# Nanobody mutants against archaeal RNase P component 2

Target, RNase P component 2 from Archaea: MASKIKKLRLRPSARDRRRYFLVRARNEDVEKAILNYVGILGFARSAYMKVNLDAGDFKLEIGNGYIIGSCLVGSLDEVRAGLALVGIRVERVSGTLRGLKEKK

Starting nanobody, numbered sequentially along the chain: EVKLVESGGGLVQPGGSLRLSCAASGRTFSSLVMGWYRQTPGKQRDLVAGITTHGVTLYGDSVKGRFTISRDNTKNTVYLQMNSLKPEDTAVYYCAALSIGGGSGRTLEYWGQGTQVTVSS

Here is the predicted structure of the unmutated complex.
Amino acid sequence: MASKIKKLRLRPSARDRRRYFLVRARNEDVEKAILNYVGILGFARSAYMKVNLDAGDFKLEIGNGYIIGSCLVGSLDEVRAGLALVGIRVERVSGTLRGLKEKK
Amino acid sequence: EVKLVESGGGLVQPGGSLRLSCAASGRTFSSLVMGWYRQTPGKQRDLVAGITTHGVTLYGDSVKGRFTISRDNTKNTVYLQMNSLKPEDTAVYYCAALSIGGGSGRTLEYWGQGTQVTVSS
């Protein structure tokens, strides 16, 4: 064995945890804002995803025109910044989908 | 693992058009963020265009309005339509695929071997 061969896949760490956030915008506009701010590599690094609310195991009431986005915790600040530059306000943030359901 | 094969390059006169294709094999194509980069000798690769898994696009300033990136998930192919070509567009064009990192925040980058585009009178 001339060199060390290591598995690159590791269990998620705390920094690989996701954050879920509520925004009033189309997903297309959210992705565009993030992409414009962080570039294509930064977009991939964020692991941004729109949450599909039609998944059967979880029900979440959100208002008309709202979507739930998610990204890795380490990218949340730059995601929020990119959204803010185009006037998209992040209204709630949680580490779980259930946490978004709870209102104040 | 993802393998990328570019095609469609060639010699064209200024003002002309070319369509580049990049066929992908390996991982599920629909989960990849795709892009086109170009490189001239002695310089770093520059982003030309990118497209997310949901079809949202980004363009470099010098090509905006002239180039169009698109994807066909049924053919595992990304395209670059290049119109109004200029001598400054002469470069080797590379297809790139970026997988969204699942652990440790790593992004995996896959590159094709490139296709030459030459725009000259």
């Amino acid at each position: 064995m001339a060199s060390k061969i290591k598995k690159l896949r590791l269990r998620p760490s705390a920094r690989d945890r996701r954050r879920y956030f509520l925004v009033r915008a189309r997903n297309e506009d959210v992705e565009k804002a993030i992409l414009n701010y962080v570039g294509i590599l930064g977009f991939a690094r964020s692991a941004y995803m729109k949450v599909n609310l039609d998944a059967g195991d979880f029900k979440l009431e959100i208002g008309n025109g709202y979507i739930i986005g998610s990204c890795l915790v380490g990218s949340l600040d730059e995601v929020r910044a990119g959204l803010a530059l185009v006037g998209i306000r992040v209204e709630r943030v949680s580490g779980t989908l259930r946490g978004l359901k709870e209102k104040k | 693992e993802v393998k990328l094969v570019e095609s469609g390059g060639g010699l064209v006169q200024p003002g002309g058009s070319l369509r580049l294709s990049c066929a992908a094999s390996g991982r599920t194509f629909s989960s990849l963020v795709m892009g086109w980069y170009r490189q001239t000798p002695g310089k770093q690769r520059d982003l030309v265009a990118g497209i997310t898994t949901h079809g949202v696009t980004l363009y470099g300033d010098s090509v905006k309005g002239r180039f169009t990136i698109s994807r066909d998930n049924t053919k595992n192919t990304v395209y670059l339509q290049m119109n109004s070509l200029k001598p400054e567009d002469t470069a080797v064009y590379y297809c790139a695929a970026l997988s969204i990192g699942g652990g440790s925040g790593r992004t995996l980058e896959y590159w094709g071997q490139g296709t030459q585009v030459t725009v000259s009178s």

All structures and all gains or losses in binding described here were computed, and none was checked by experiment.

## I100L and S104A

The CDR3 mutations I100L and S104A were together predicted to strengthen binding, and this mutant became the working design. I100 had rested against target A47, whereas leucine only grazed target A44 and A47. Position 104 kept its hydrogen bond to target D16, which used the backbone and needed no serine hydroxyl. These contacts did not explain the gain, and neither mutation was tested alone.

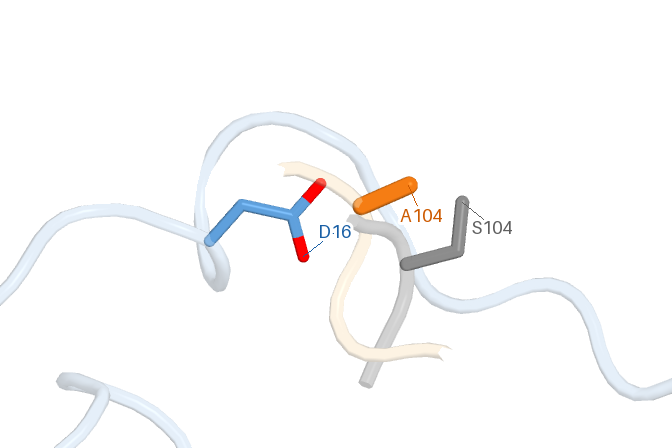
S104A beside target D16, with the old binder laid onto the new pose, the old side chain in gray, the new one in orange and the target in blue. Throughout, dashed lines are the polar contacts of just the one model drawn; the text follows the consensus of the predictions, so the two can differ.

## G101L

G101L, in CDR3, was predicted to weaken binding and was dropped. The glycine had made a backbone-to-backbone hydrogen bond with target A44, and the mutant could not be placed reliably. Leucine may have been awkward to fit where the two backbones met.

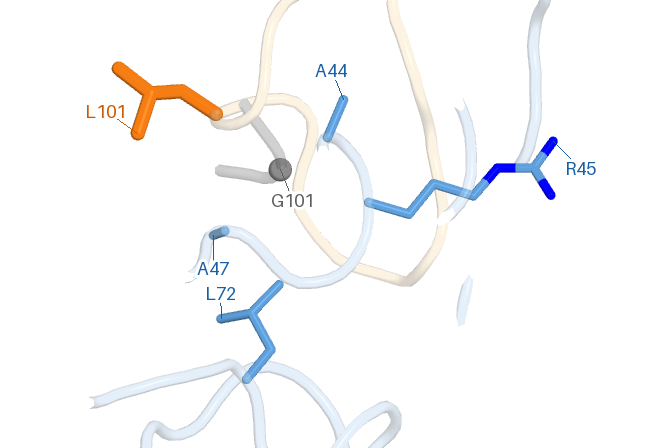
G101L laid onto the earlier pose, with target A44, R45, A47 and L72.

## T52I

In CDR2, T52I was predicted to destabilize the complex severely, so threonine stayed. T52 had hydrogen-bonded to target E31 while lying against target L35 and F43; the mutant had no dependable pose. Isoleucine is branched like threonine but larger and without a hydroxyl, suggesting that the site needed the polar group, the small size or both.

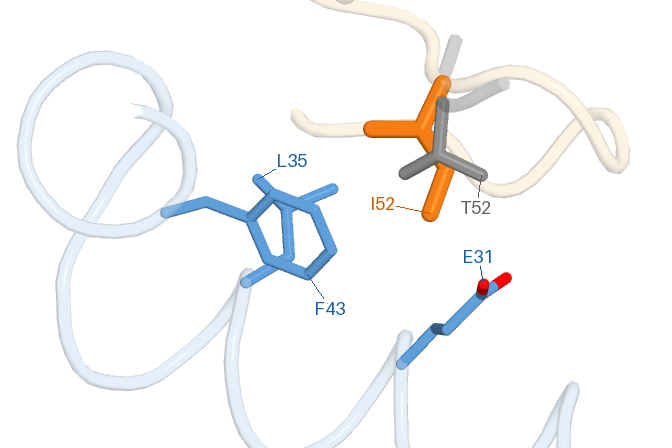
T52I with target E31, L35 and F43.

## T53P and A104S

Combining T53P with A104S was predicted to stabilize the complex, and both were carried forward, returning position 104 to serine. In CDR2, T53 had made no consistent target contact, while proline lightly touched target F43. At 104, the backbone hydrogen bond to target D16 faded to a marginal contact. Proline might have helped by stiffening CDR2, but its effect was not isolated.

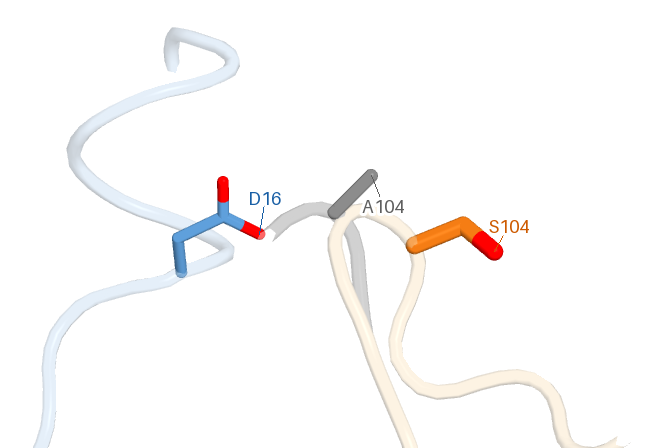
A104S next to target D16.

## T57D

The CDR2 mutation T57D left predicted binding about the same and was not kept. Aspartate preserved the backbone hydrogen bond to target K32 and added a salt bridge to it. Such a charge pair can bring little net benefit, since both partners give up favorable interactions with water.

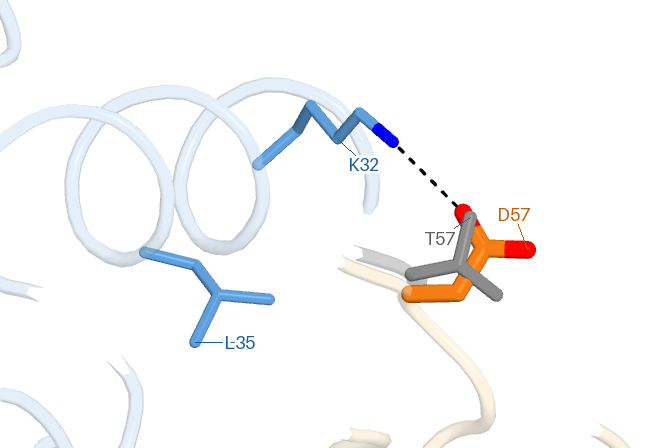
T57D with target K32 and L35.

## L58G and G105Q

L58G with G105Q was predicted to weaken binding greatly, and the working design stood. L58 in CDR2 had leaned on target L35, and G105 in CDR3 had skimmed target R45 and L72. No trustworthy pose emerged for the mutant. Losing leucine's hydrophobic contact was a plausible cause, though the glutamine could also have contributed.

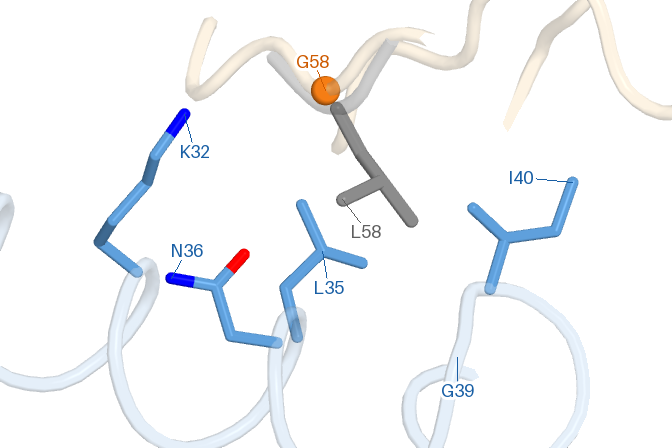
L58G laid onto the earlier pose, with target K32, L35, N36, G39 and I40.

## G50A

G50A was predicted to destabilize the complex and was set aside. This CDR2 glycine had scarcely reached target I40, whereas alanine's methyl group pressed against it. The closer contact did not help, perhaps because there was too little room for it.

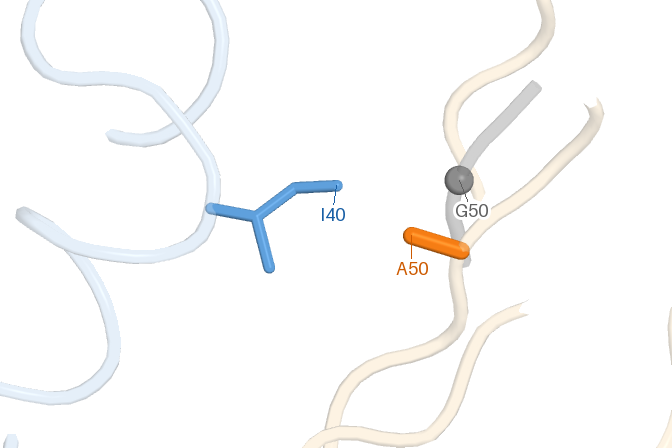
G50A beside target I40.

## G101R and G102R

The CDR3 pair G101R and G102R made little difference to predicted binding, and neither was retained. Position 101 lost its backbone hydrogen bond with target A44 and had no stable partner. G102 had brushed target D16 and L72, and R102 brushed only D16.

Elsewhere in the loop, binder L100 traded target A47 for R45 and L72, and binder G103 gained a backbone hydrogen bond to target R15. These new contacts may have offset the losses, so glycine at 101 did not appear indispensable.

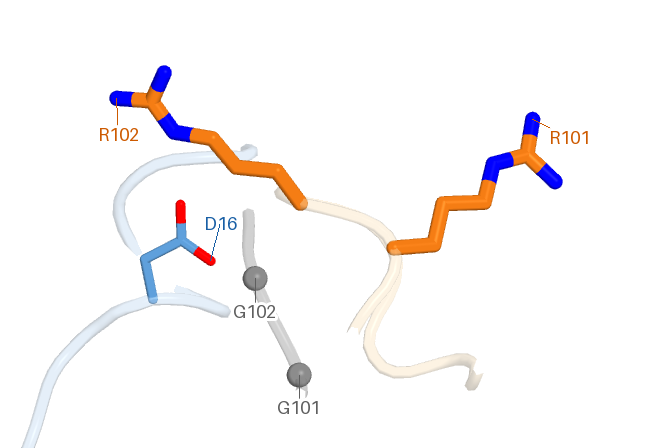
G101R and G102R near target D16, with the old binder laid onto the new pose.

## V56Y

V56Y was predicted to weaken binding sharply and was discarded. The CDR2 valine had nestled against E28, E31 and K32 on a target helix, but the tyrosine mutant's placement was uncertain. The aromatic ring was probably too bulky to sit so close to the helix.

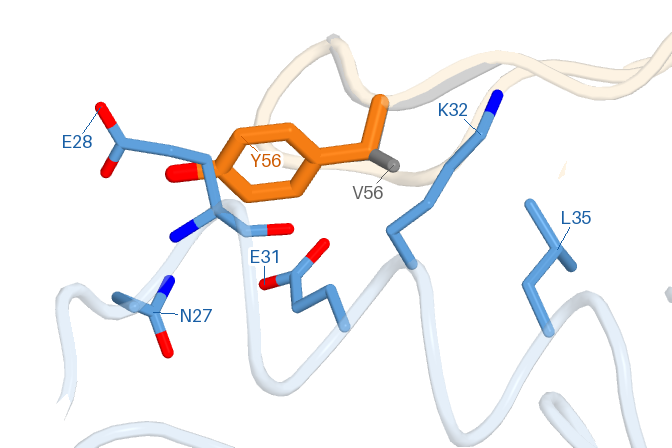
V56Y laid onto the earlier pose, with target N27, E28, E31, K32 and L35.

## T52Y

A large destabilization was predicted for T52Y, which left the working design unchanged. In place of threonine's hydrogen bond to target E31 and its fit against target L35 and F43, there was no reliable arrangement. Tyrosine also carries a hydroxyl, but at the far end of a ring, where it presumably could not do the same job.

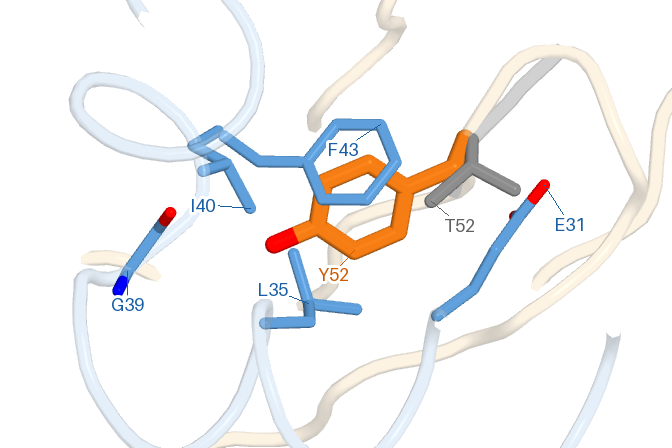
T52Y laid onto the earlier pose, with target E31, L35, G39, I40 and F43.

## T52R and G105E

Together, T52R and G105E were predicted to weaken binding substantially, and both were dropped. The nanobody took a different pose. Instead of target E31, L35 and F43, position 52 met target Y37, E78 and A81, forming a salt bridge with E78. Position 105 exchanged faint contacts with target R45 and L72 for a backbone hydrogen bond to target R80. The new interactions apparently did not make up for the original ones.

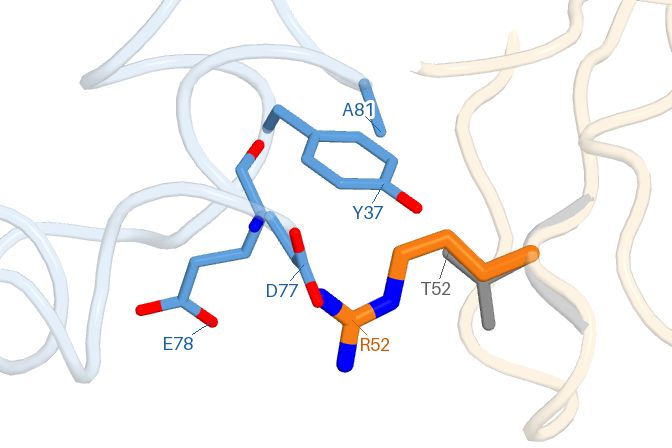
T52R with target Y37, D77, E78 and A81, the old binder laid onto the new pose.

## V56T

V56T was predicted to strengthen binding and entered the working design. Valine had contacted target E28, E31 and K32; threonine lay against target E31, K32 and L35 and hydrogen-bonded to E31. Having nearly the shape of valine, it likely preserved the close fit while offering the glutamate a hydroxyl.

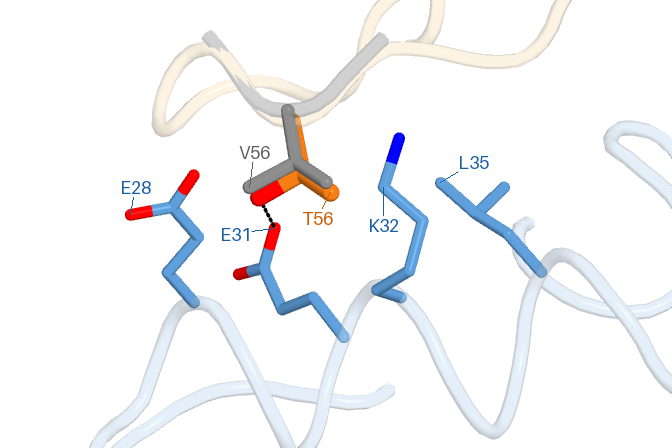
V56T with target E28, E31, K32 and L35.

## H54S

H54S, also in CDR2, was predicted to stabilize the complex and was adopted. In the working design, histidine had simply rested on target E31, whereas serine hydrogen-bonded to it. Either that bond or the smaller side chain could have accounted for the gain.

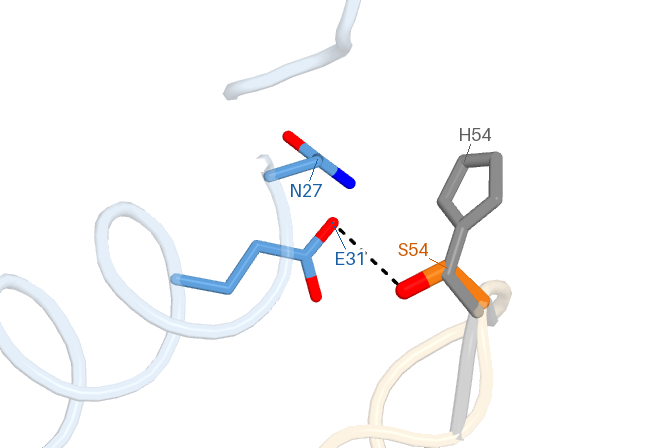
H54S beside target N27 and E31.

## V33F

The CDR1 mutation V33F was predicted to destabilize the complex markedly, so valine remained. It had contacted target F43 and A44, while phenylalanine met target I40 instead. Binder T52 and T56 both lost target L35, and the binder's Y37 lost target I40, although T52 gained packing against target E31 and binder L100 against target A44. The ring seemed to push its neighbors off the hydrophobic patch.

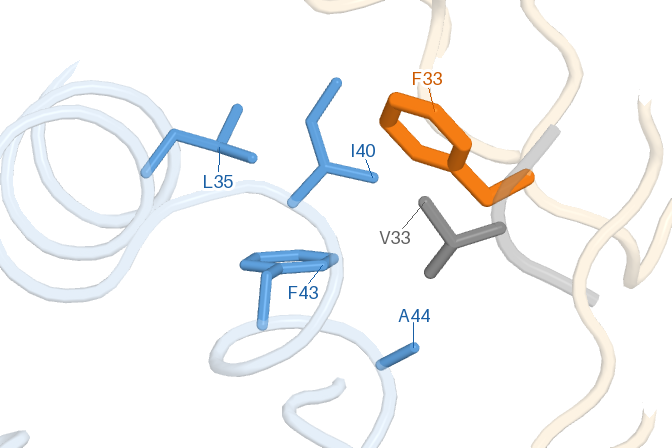
V33F with target L35, I40, F43 and A44.

## L98K

Predicted binding was essentially unchanged by L98K in CDR3, and the mutation was not taken up. Leucine had touched target I40, L41 and A44; lysine kept I40 and L41, probably through the hydrocarbon part of its side chain. Meanwhile, binder V33 gained contact with target I40 and binder Y37 lost it.

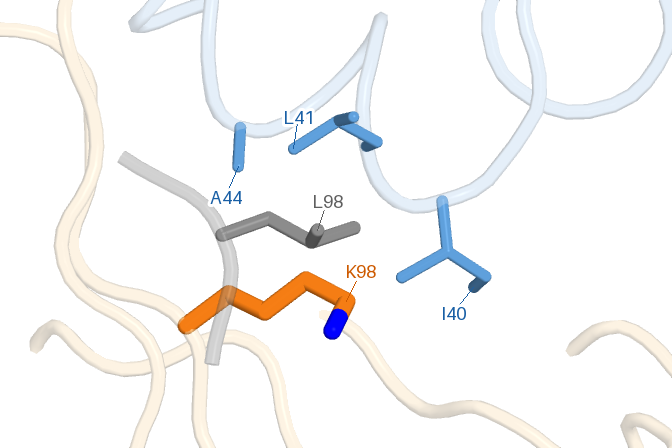
L98K with target I40, L41 and A44.

## T52W and L58I

The mutant carrying T52W and L58I was predicted to weaken binding severely and went no further. T52 had engaged target E31, L35 and F43, with binder L58 also on L35, but the mutant yielded no credible pose. Given the other substitutions at 52, the large tryptophan was the likelier cause, although L58I was never tested separately.

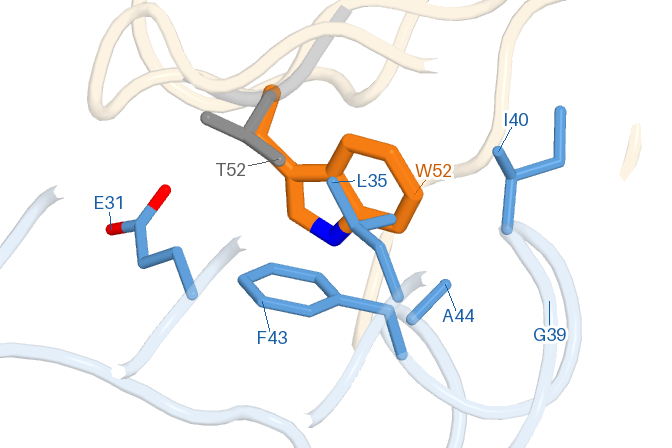
T52W laid onto the earlier pose, with target E31, L35, G39, I40, F43 and A44.

## S54A and L98R

S54A and L98R were jointly predicted to strengthen binding, and both joined the working design. Alanine gave up serine's hydrogen bond to target E31 and only grazed target N27 and E31. Arginine kept target L41 but not leucine's contacts with I40 and A44, and binder Y37 also lost target I40. These losses did not explain the improvement, which could not be assigned to either mutation.

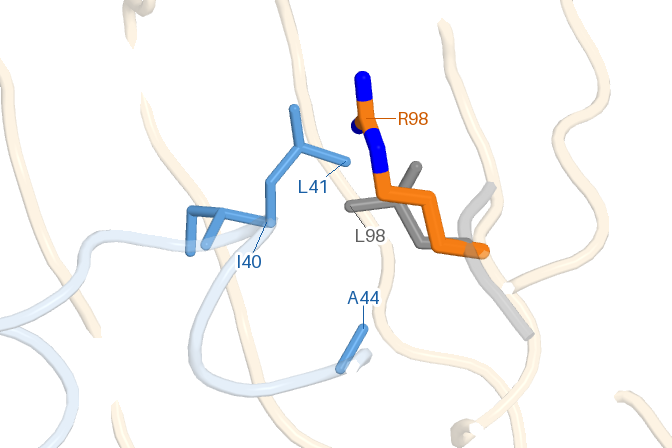
L98R with target I40, L41 and A44.

## Final design: T53P, H54A, V56T, L98R and I100L

That last mutant was the best overall, with a confidently modelled interface and far stronger predicted binding than the starting nanobody.

Final sequence: EVKLVESGGGLVQPGGSLRLSCAASGRTFSSLVMGWYRQTPGKQRDLVAGITPAGTTLYGDSVKGRFTISRDNTKNTVYLQMNSLKPEDTAVYYCAARSLGGGSGRTLEYWGQGTQVTVSS

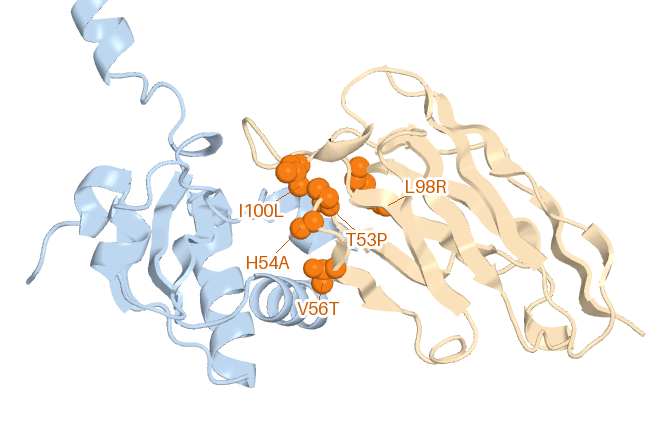
The whole final complex, with the target in pale blue, the binder in pale orange and side chains that differ from the start as orange spheres.

## What the predictions favored

The predictions favored compact, hydroxyl-bearing CDR2 side chains against the target helix carrying E31, K32 and L35. Threonines at binder positions 52 and 56 each hydrogen-bonded to target E31 while touching L35. Around them, the aliphatic binder residues V33, L47 and L58 covered the hydrophobic patch of target L35, I40, F43 and A44. Glycine was preferred to alanine at 50, and a small residue suited 54. Proline at 53 arrived only as part of a pair.

In CDR3, position 98 accepted leucine, lysine or arginine, each able to reach target L41. Binder L100 lay against target A47 and M49, T107 against target A44 and R45, and the G101 backbone bonded to that of target A44.

The main thing to avoid was added bulk at binder positions 33, 50, 52 and 56, and every mutant that replaced T52 fared far worse. Leucine at 101 and the combination of L58G with G105Q were also disfavored. A new salt bridge was not in itself enough to strengthen predicted binding.